Interviewer: The target is a DUF3850 domain-containing protein, or possibly one domain of it: MKFNCDLEKGDVIIFTYTNYKGRTLVRKAIIEGFFFGANEYHPEYQVFIKGYDLDKMSERTYAVKDIEEVKVVRKISKM

The starting nanobody, numbered sequentially along its chain, is: QVQLVESGGGLVQPGGSLRLSCAASGFTFGLYAMNWYRQVPGQGLEWVTSIYTPEVINYADSVKGRFTVSRDNPKSTVSLQMNSLKPEDTGVYYCMAERVLELDEKHWGQGTQVTVSS

The two are predicted to dock like this:
Amino acid sequence: MKFNCDLEKGDVIIFTYTNYKGRTLVRKAIIEGFFFGANEYHPEYQVFIKGYDLDKMSERTYAVKDIEEVKVVRKISKM
Amino acid sequence: QVQLVESGGGLVQPGGSLRLSCAASGFTFGLYAMNWYRQVPGQGLEWVTSIYTPEVINYADSVKGRFTVSRDNPKSTVSLQMNSLKPEDTGVYYCMAERVLELDEKHWGQGTQVTVSS
Repeated sequence: MKFNCDLEKGDVIIFTYTNYKGRTLVRKAIIEGFFFGANEYHPEYQVFIKGYDLDKMSERTYAVKDIEEVKVVRKISKM
Repeated sequence: QVQLVESGGGLVQPGGSLRLSCAASGFTFGLYAMNWYRQVPGQGLEWVTSIYTPEVINYADSVKGRFTVSRDNPKSTVSLQMNSLKPEDTGVYYCMAERVLELDEKHWGQGTQVTVSS
């Protein structure tokens, strides 16, 4: 599963995200991993990002299909 | 006022274990990467480990497999479990907090002594 940039665990990203209610907001997160799955709000099997959300200060799951305008602002793995 | 206070240092025999703790106050802990550095006698300051989240952790090659870092965000603490200690691990261990989104904001603790000797 790909989108317009290569993301990996340890990337700090700023991105535009549209939630299941259709609300679109800019988010900041540290990528902790990727997984393939489905849930109540995303019933089709697809790729998700598991991240630590720096605005909410908590773990969040983001559907990759709902991410736009992603920017990698720091790569922790290269520190 | 930002404070980082290390504890848990002491004298231990080679092969022994110690657990260091760093208590933080005065800032929003969850927005900071937490780091351990050590000052080894006769050498400069050496990076040991960094923890950004419970899942995003880096270790220096010299400590991989022997040291385990962890953080407890609700309690604003970071810990370093040091196993299989060697004489070359002797030094003053410092906790350092760095904002994840702003690389030039760093706060240092005062250090705790670890001595590994027969």

Designer: All structures and binding outcomes here are computed, and none is backed by experiment.

Interviewer: What is the expected affinity change for V56W?

Designer: A large decrease. The binder's Val56, in CDR2, sits against the target's Lys9, Gly10, Glu32 and Ile76. Tryptophan is probably too bulky for that space, and the mutant has no reliable docking position.

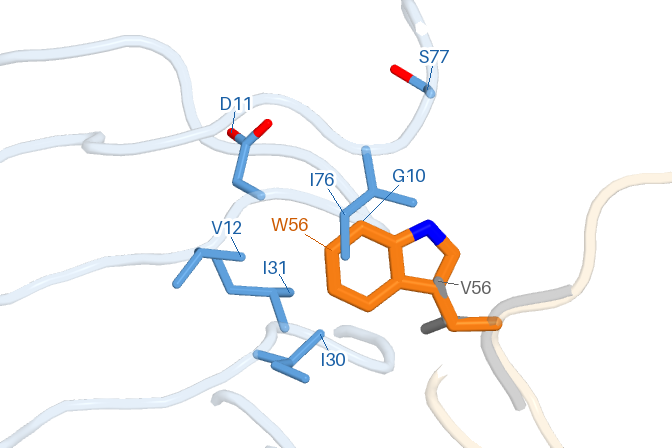
V56W overlaid on the earlier pose near target Gly10, Val12, Ile30 and Ile76, with the old side chain gray, the new one orange and target residues blue. In every panel, a dashed line is a polar contact in that particular model; the text goes by what most predictions agree on, which may be fewer bonds.

Interviewer: Does E98Q lose or gain predicted affinity?

Designer: It loses a great deal. Glu98 in CDR3 forms a salt bridge with the target's Arg74. Glutamine has nearly the same shape but no charge, so the uncertain pose that follows suggests the charge itself matters.

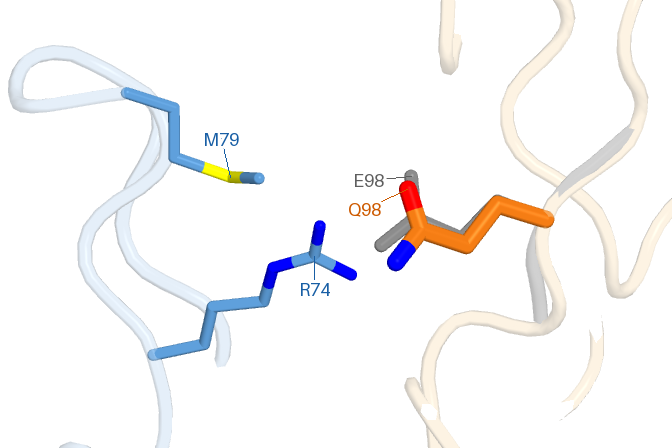
E98Q overlaid on the earlier pose, with target Arg74 and Met79.

Interviewer: Is G30W+Y52D a tighter or a looser binder?

Designer: Much looser, by prediction. The backbone of Gly30 in CDR1 hydrogen-bonds to the target's Tyr52, while the binder's own Tyr52, in CDR2, rests on target Ile76. No dependable complex emerges, and either the added bulk or the charge beside isoleucine could be responsible.

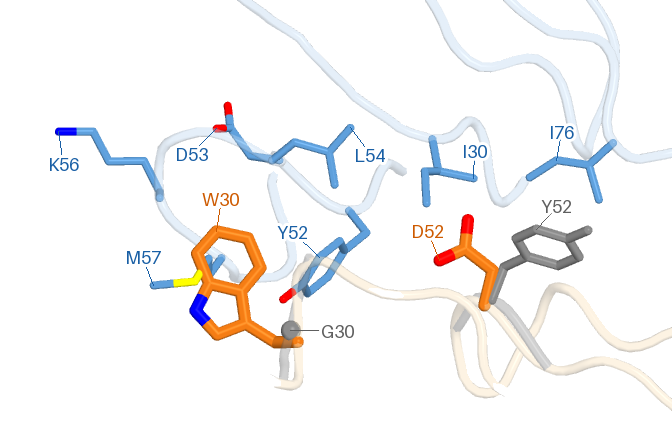
G30W+Y52D overlaid on the earlier pose, with target Ile30, Tyr52, Leu54, Met57 and Ile76.

Interviewer: Does V56D+V100I tend to improve or spoil binding?

Designer: It is predicted to spoil it badly. Val100 in CDR3 touches the target's Val12 and Ile30, and its backbone hydrogen-bonds to Arg74. Isoleucine is a modest enlargement, whereas Asp56 would put negative charge near target Glu32. Repulsion is plausible, but the placement is uncertain and the substitutions cannot be separated.

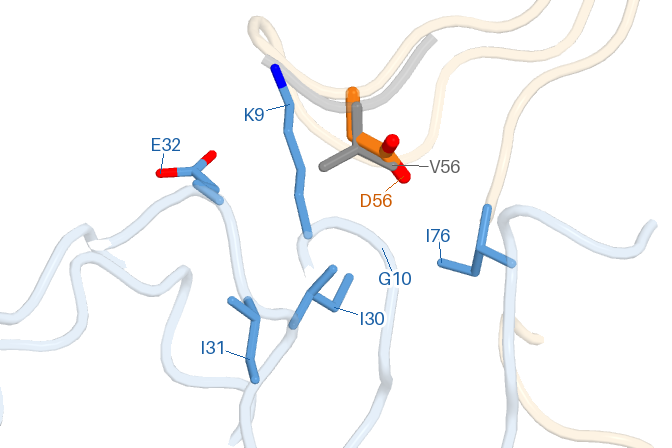
V56D overlaid on the earlier pose, with target Lys9, Gly10, Glu32 and Ile76.

Interviewer: What change in affinity is expected from G30L+L103F?

Designer: A steep drop. Leu103 in CDR3 lies along the target's Arg74, and Gly30 supplies the backbone bond to target Tyr52. Both positions grow, which might crowd the interface, but there is no trustworthy pose to show where.

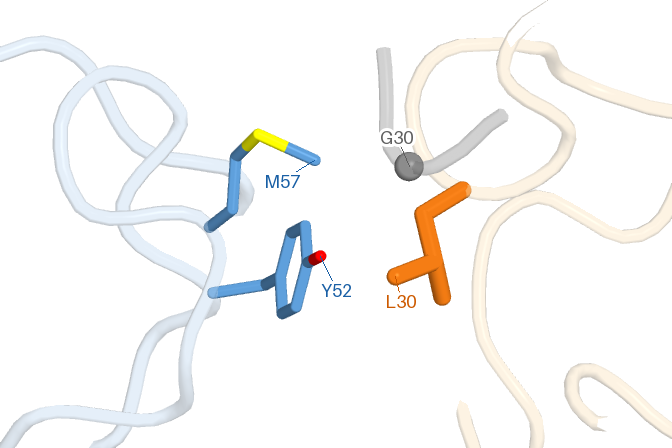
G30L, with target Tyr52 and Met57.

Interviewer: Does V100W gain affinity or lose it?

Designer: It loses heavily in the prediction, and the binder no longer settles on the target. Valine fits against the target's Val12 and Ile30. Tryptophan is also hydrophobic, but its large ring may push the backbone away from Arg74.

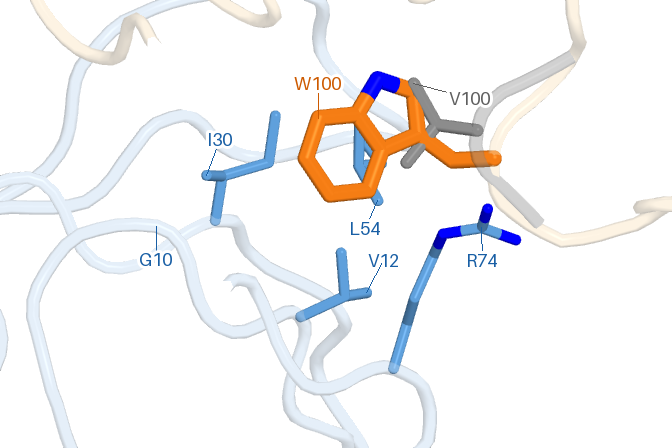
V100W, with target Val12, Ile30, Leu54 and Arg74.

Interviewer: Is Y52F modelled as tighter or looser?

Designer: Tighter, and it becomes the current lead, against which new mutants are judged. The ring keeps its contact with the target's Ile76 and now meets Arg74 too. Removing the hydroxyl probably lets it sit more comfortably among the nonpolar parts of those side chains.

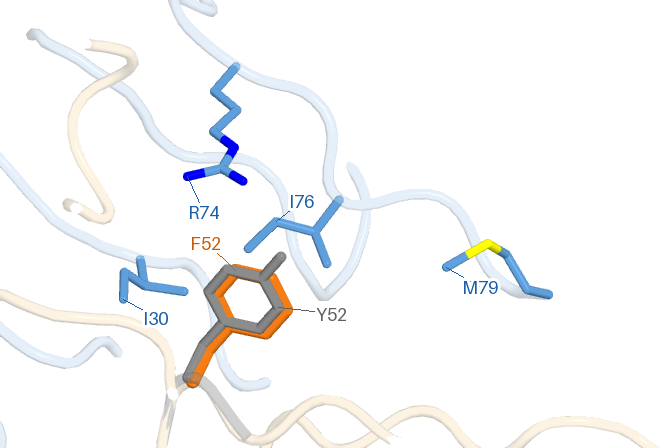
Y52F, with target Ile30, Arg74, Ile76 and Met79.

Interviewer: Does T53R+R99L help or harm binding?

Designer: It does great harm to predicted binding, leaving the pose unresolved. Thr53 in CDR2 nestles against the target's Ile30, Glu32 and Tyr52 and hydrogen-bonds to Glu32. Arginine could pair with glutamate but may be too long here. Arg99 in CDR3 bonds to target Arg74 through its backbone, which leucine might also disturb.

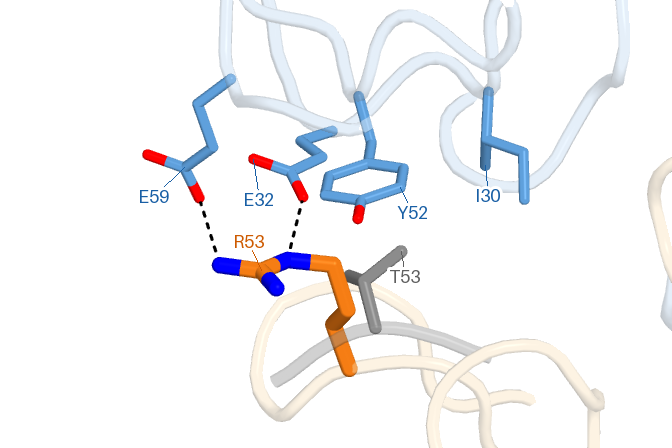
T53R, with target Ile30, Glu32, Tyr52 and Glu59.

Interviewer: What is the expected effect of L31K+F52R on affinity?

Designer: A large decrease, with no convincing arrangement of the chains. Leu31 in CDR1 covers the target's Leu54 and Met57, and Phe52 meets Arg74 and Ile76. Both hydrophobic side chains turn positive, which likely suits neither patch.

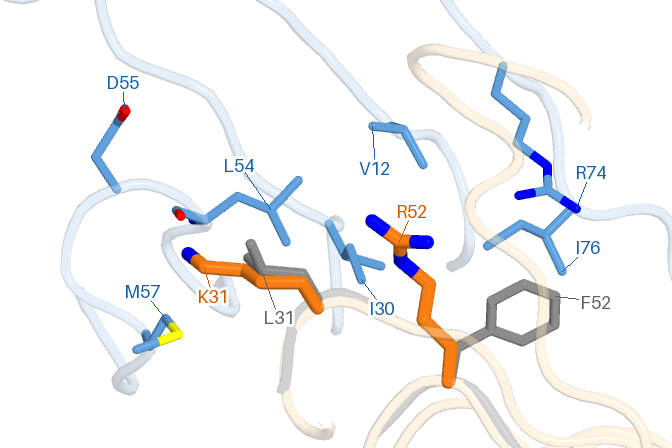
L31K+F52R overlaid on the earlier pose, with target Leu54, Met57, Arg74 and Ile76.

Interviewer: Does F52E lose or gain against the current lead?

Designer: It loses much of the predicted affinity and docks unreliably. Glutamate might seem a partner for the target's Arg74, but it gives up the ring and brings charge beside Ile76. This site appears to value nonpolar contact more.

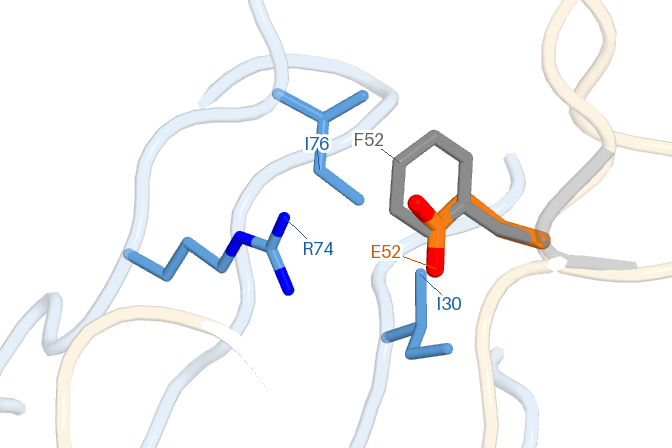
F52E overlaid on the earlier pose, with target Ile30, Arg74 and Ile76.

Interviewer: Is F52V tighter or looser than the current lead?

Designer: It is predicted to be looser, though it still docks. Valine touches the target's Ile30 and Ile76 but misses Arg74, and the binder's Val56 loses Ile76. A small hydrophobic residue seems to fill the site less well than a ring.

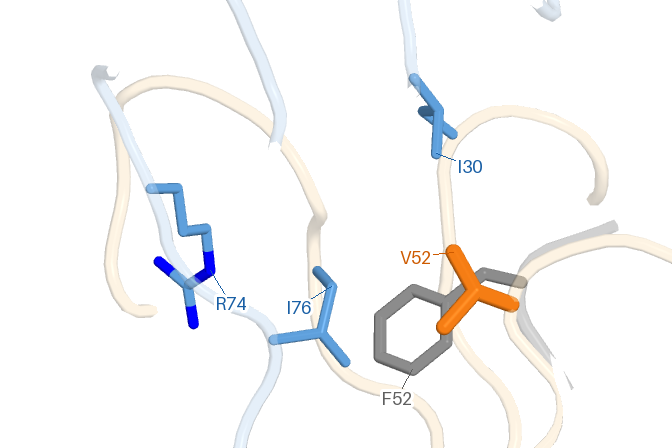
F52V, with target Ile30, Arg74 and Ile76.

Interviewer: Does L31P+T53I improve or spoil binding?

Designer: It spoils modelled binding severely, and no clear pose remains. Isoleucine cannot make the side-chain hydrogen bond from Thr53 to target Glu32. Proline shortens the reach toward target Leu54 and Met57 and may bend CDR1. Either could account for it.

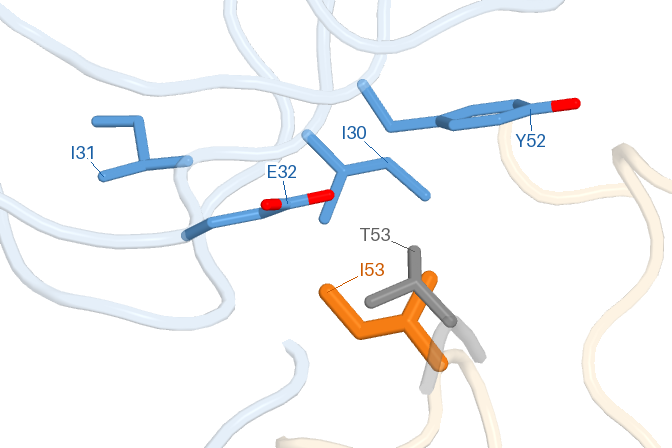
T53I, with target Ile30, Glu32 and Tyr52.

Interviewer: How is affinity expected to change with G30R+V100E?

Designer: It falls sharply, and the binder's position becomes uncertain. Glu100 would place a charge against the target's Val12 and Ile30, while Arg30 adds a long side chain by the backbone bond to target Tyr52. Both are plausible liabilities.

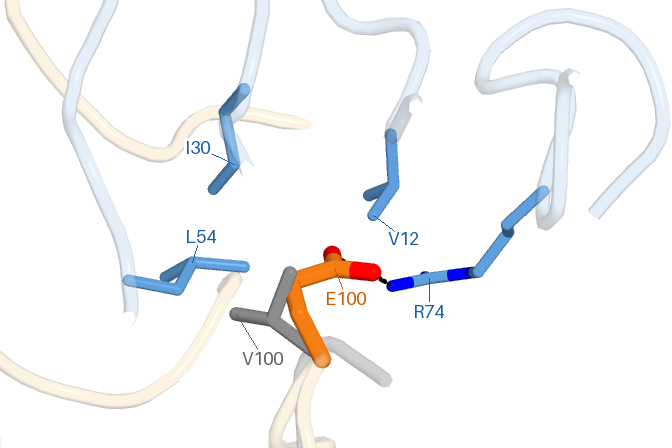
V100E, with target Val12, Ile30, Leu54 and Arg74.

Interviewer: Does N58R+R99H lose affinity or gain it?

Designer: It gains a great deal of predicted affinity and becomes the current lead. Asn58 in CDR2 only grazes the target's Ile76, Ser77 and Met79, whereas Arg58 lies against Ile76 and Ser77 and hydrogen-bonds to the Ser77 backbone. Meanwhile, position 99 loses its bond to target Arg74, and the binder's Trp47 loses Met79. Arginine's reach is the likelier benefit, though neither substitution is isolated.

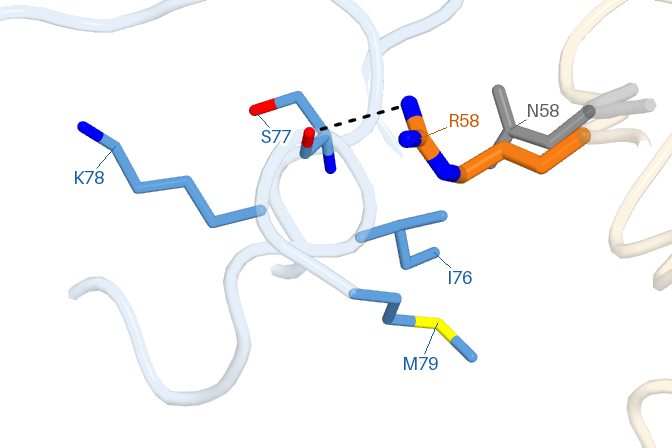
N58R, with target Ile76, Ser77, Lys78 and Met79.

Interviewer: Does T28K+R58V bind more tightly or more loosely?

Designer: More loosely, the prediction says. Thr28 in CDR1 touches the target's Met57, but lysine finds no lasting partner. Val58 keeps Ile76 and loses Ser77, hydrogen bond included. Elsewhere, binder Gly30, Val56 and Val100 lose their links to target Tyr52, Ile76 and Leu54, respectively. That fits a useful Arg58, although Lys28 may share the blame.

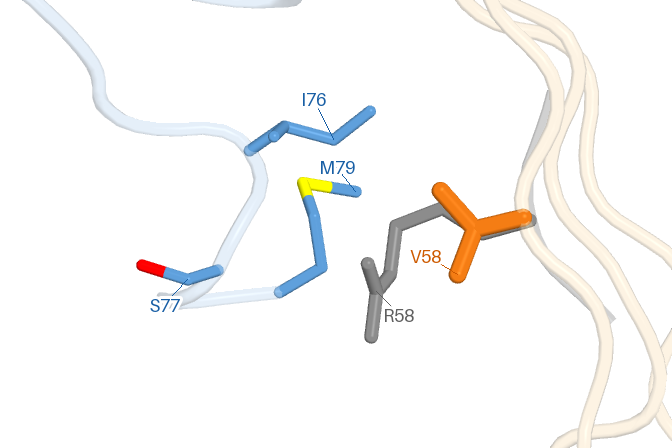
R58V, with target Ile76, Ser77 and Met79.

Interviewer: Does T28L+L103P tend to help or hurt binding?

Designer: It helps predicted binding, and both substitutions join the current lead. Leu28 only brushes the target's Met57, making less contact than threonine, and Pro103 keeps leucine's contact with Arg74. The contacts do not explain the gain, though proline may stiffen CDR3 usefully.

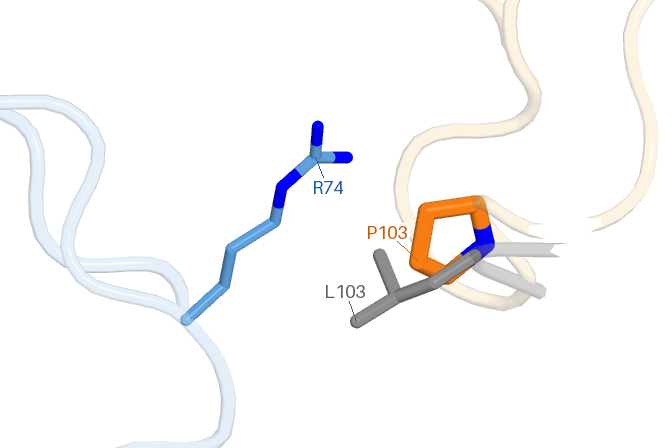
L103P, with target Arg74.

Interviewer: What affinity change is expected for F52D?

Designer: A large decrease. In the current lead, Phe52 sits among the target's Ile30, Arg74, Ile76 and Met79. Aspartate is short and charged, probably a poor match for that mostly nonpolar site, and like glutamate it yields no credible pose.

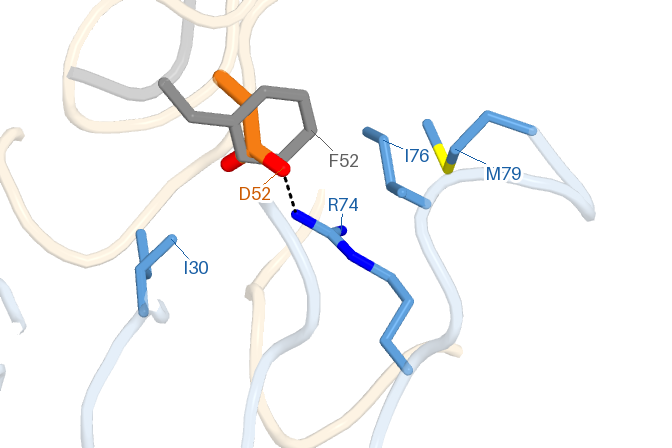
F52D, with target Ile30, Arg74, Ile76 and Met79.

Interviewer: Does G30L alone gain or lose affinity?

Designer: It suffers a large predicted loss. Yet the backbone bond to target Tyr52 survives, leucine adds contact with Met57, and the binder's His99 gains a backbone bond to Arg74. These contacts cannot explain the result. Glycine may allow a loop shape that larger residues strain.

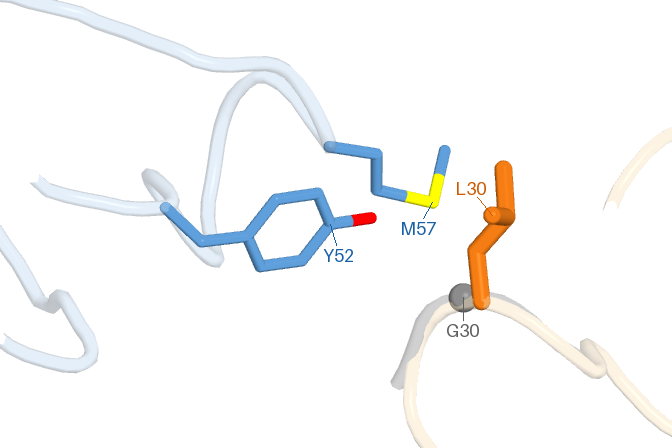
G30L, with target Tyr52 and Met57.

Interviewer: Is V56R+L101F a tighter or a looser binder?

Designer: Far looser in the prediction, with no firm placement. Val56 fits against the target's Gly10, Glu32 and Ile76, and Leu101 in CDR3 against Lys28 and Leu54. Arginine and phenylalanine may each overfill their site, even with Glu32 available to attract the arginine.

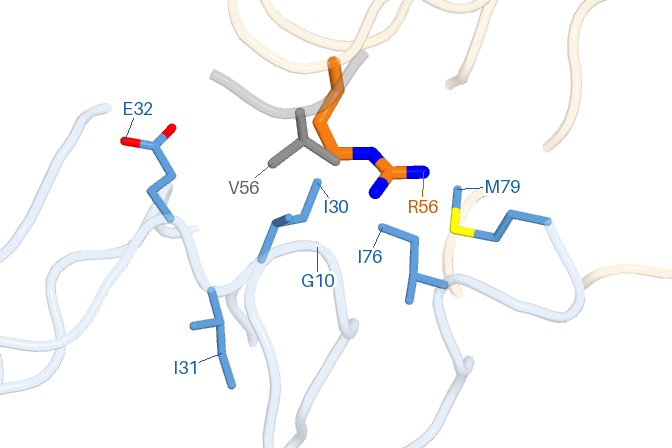
V56R, with target Gly10, Ile30, Glu32, Ile76 and Met79.

Interviewer: Which design is best overall?

Designer: The one carrying T28L+Y52F+N58R+R99H+L103P, which has a confidently modelled interface and is predicted to bind far better than the start.

Its sequence is: QVQLVESGGGLVQPGGSLRLSCAASGFLFGLYAMNWYRQVPGQGLEWVTSIFTPEVIRYADSVKGRFTVSRDNPKSTVSLQMNSLKPEDTGVYYCMAEHVLEPDEKHWGQGTQVTVSS

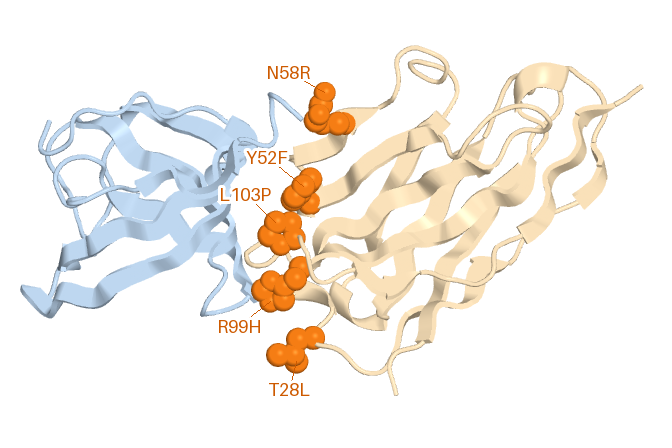
The final complex, with the target pale blue, the binder pale orange and the side chains that differ from the start as orange spheres.

Interviewer: What does this target want from a binder?

Designer: The predictions favor close-fitting nonpolar side chains on its strands and adjoining loops, with well-placed polar anchors. The clearest preferences, from single substitutions, are phenylalanine at binder position 52 against target Ile30, Arg74, Ile76 and Met79, negative charge at 98 for Arg74, glycine at 30 beside target Tyr52, and compact valines at 56 and 100, near target Gly10 and Val12, respectively.

Paired substitutions give weaker support for the binder's Thr53 bonding to target Glu32, leucines at 31 and 101 around target Leu54, and Arg58 reaching the backbone of the target's terminal loop, at Met79 in the final model. Leu28, His99 and Pro103 come with predicted gains but have no individual credit. The binder's Glu55, whose backbone bonds to target Lys9, is untested.

The predictions argue against neutralizing Glu98, adding bulk at 30, putting tryptophan at 56 or 100, and shrinking or charging Phe52. Charge on the other hydrophobic contacts also looks unpromising, even with an opposite charge nearby.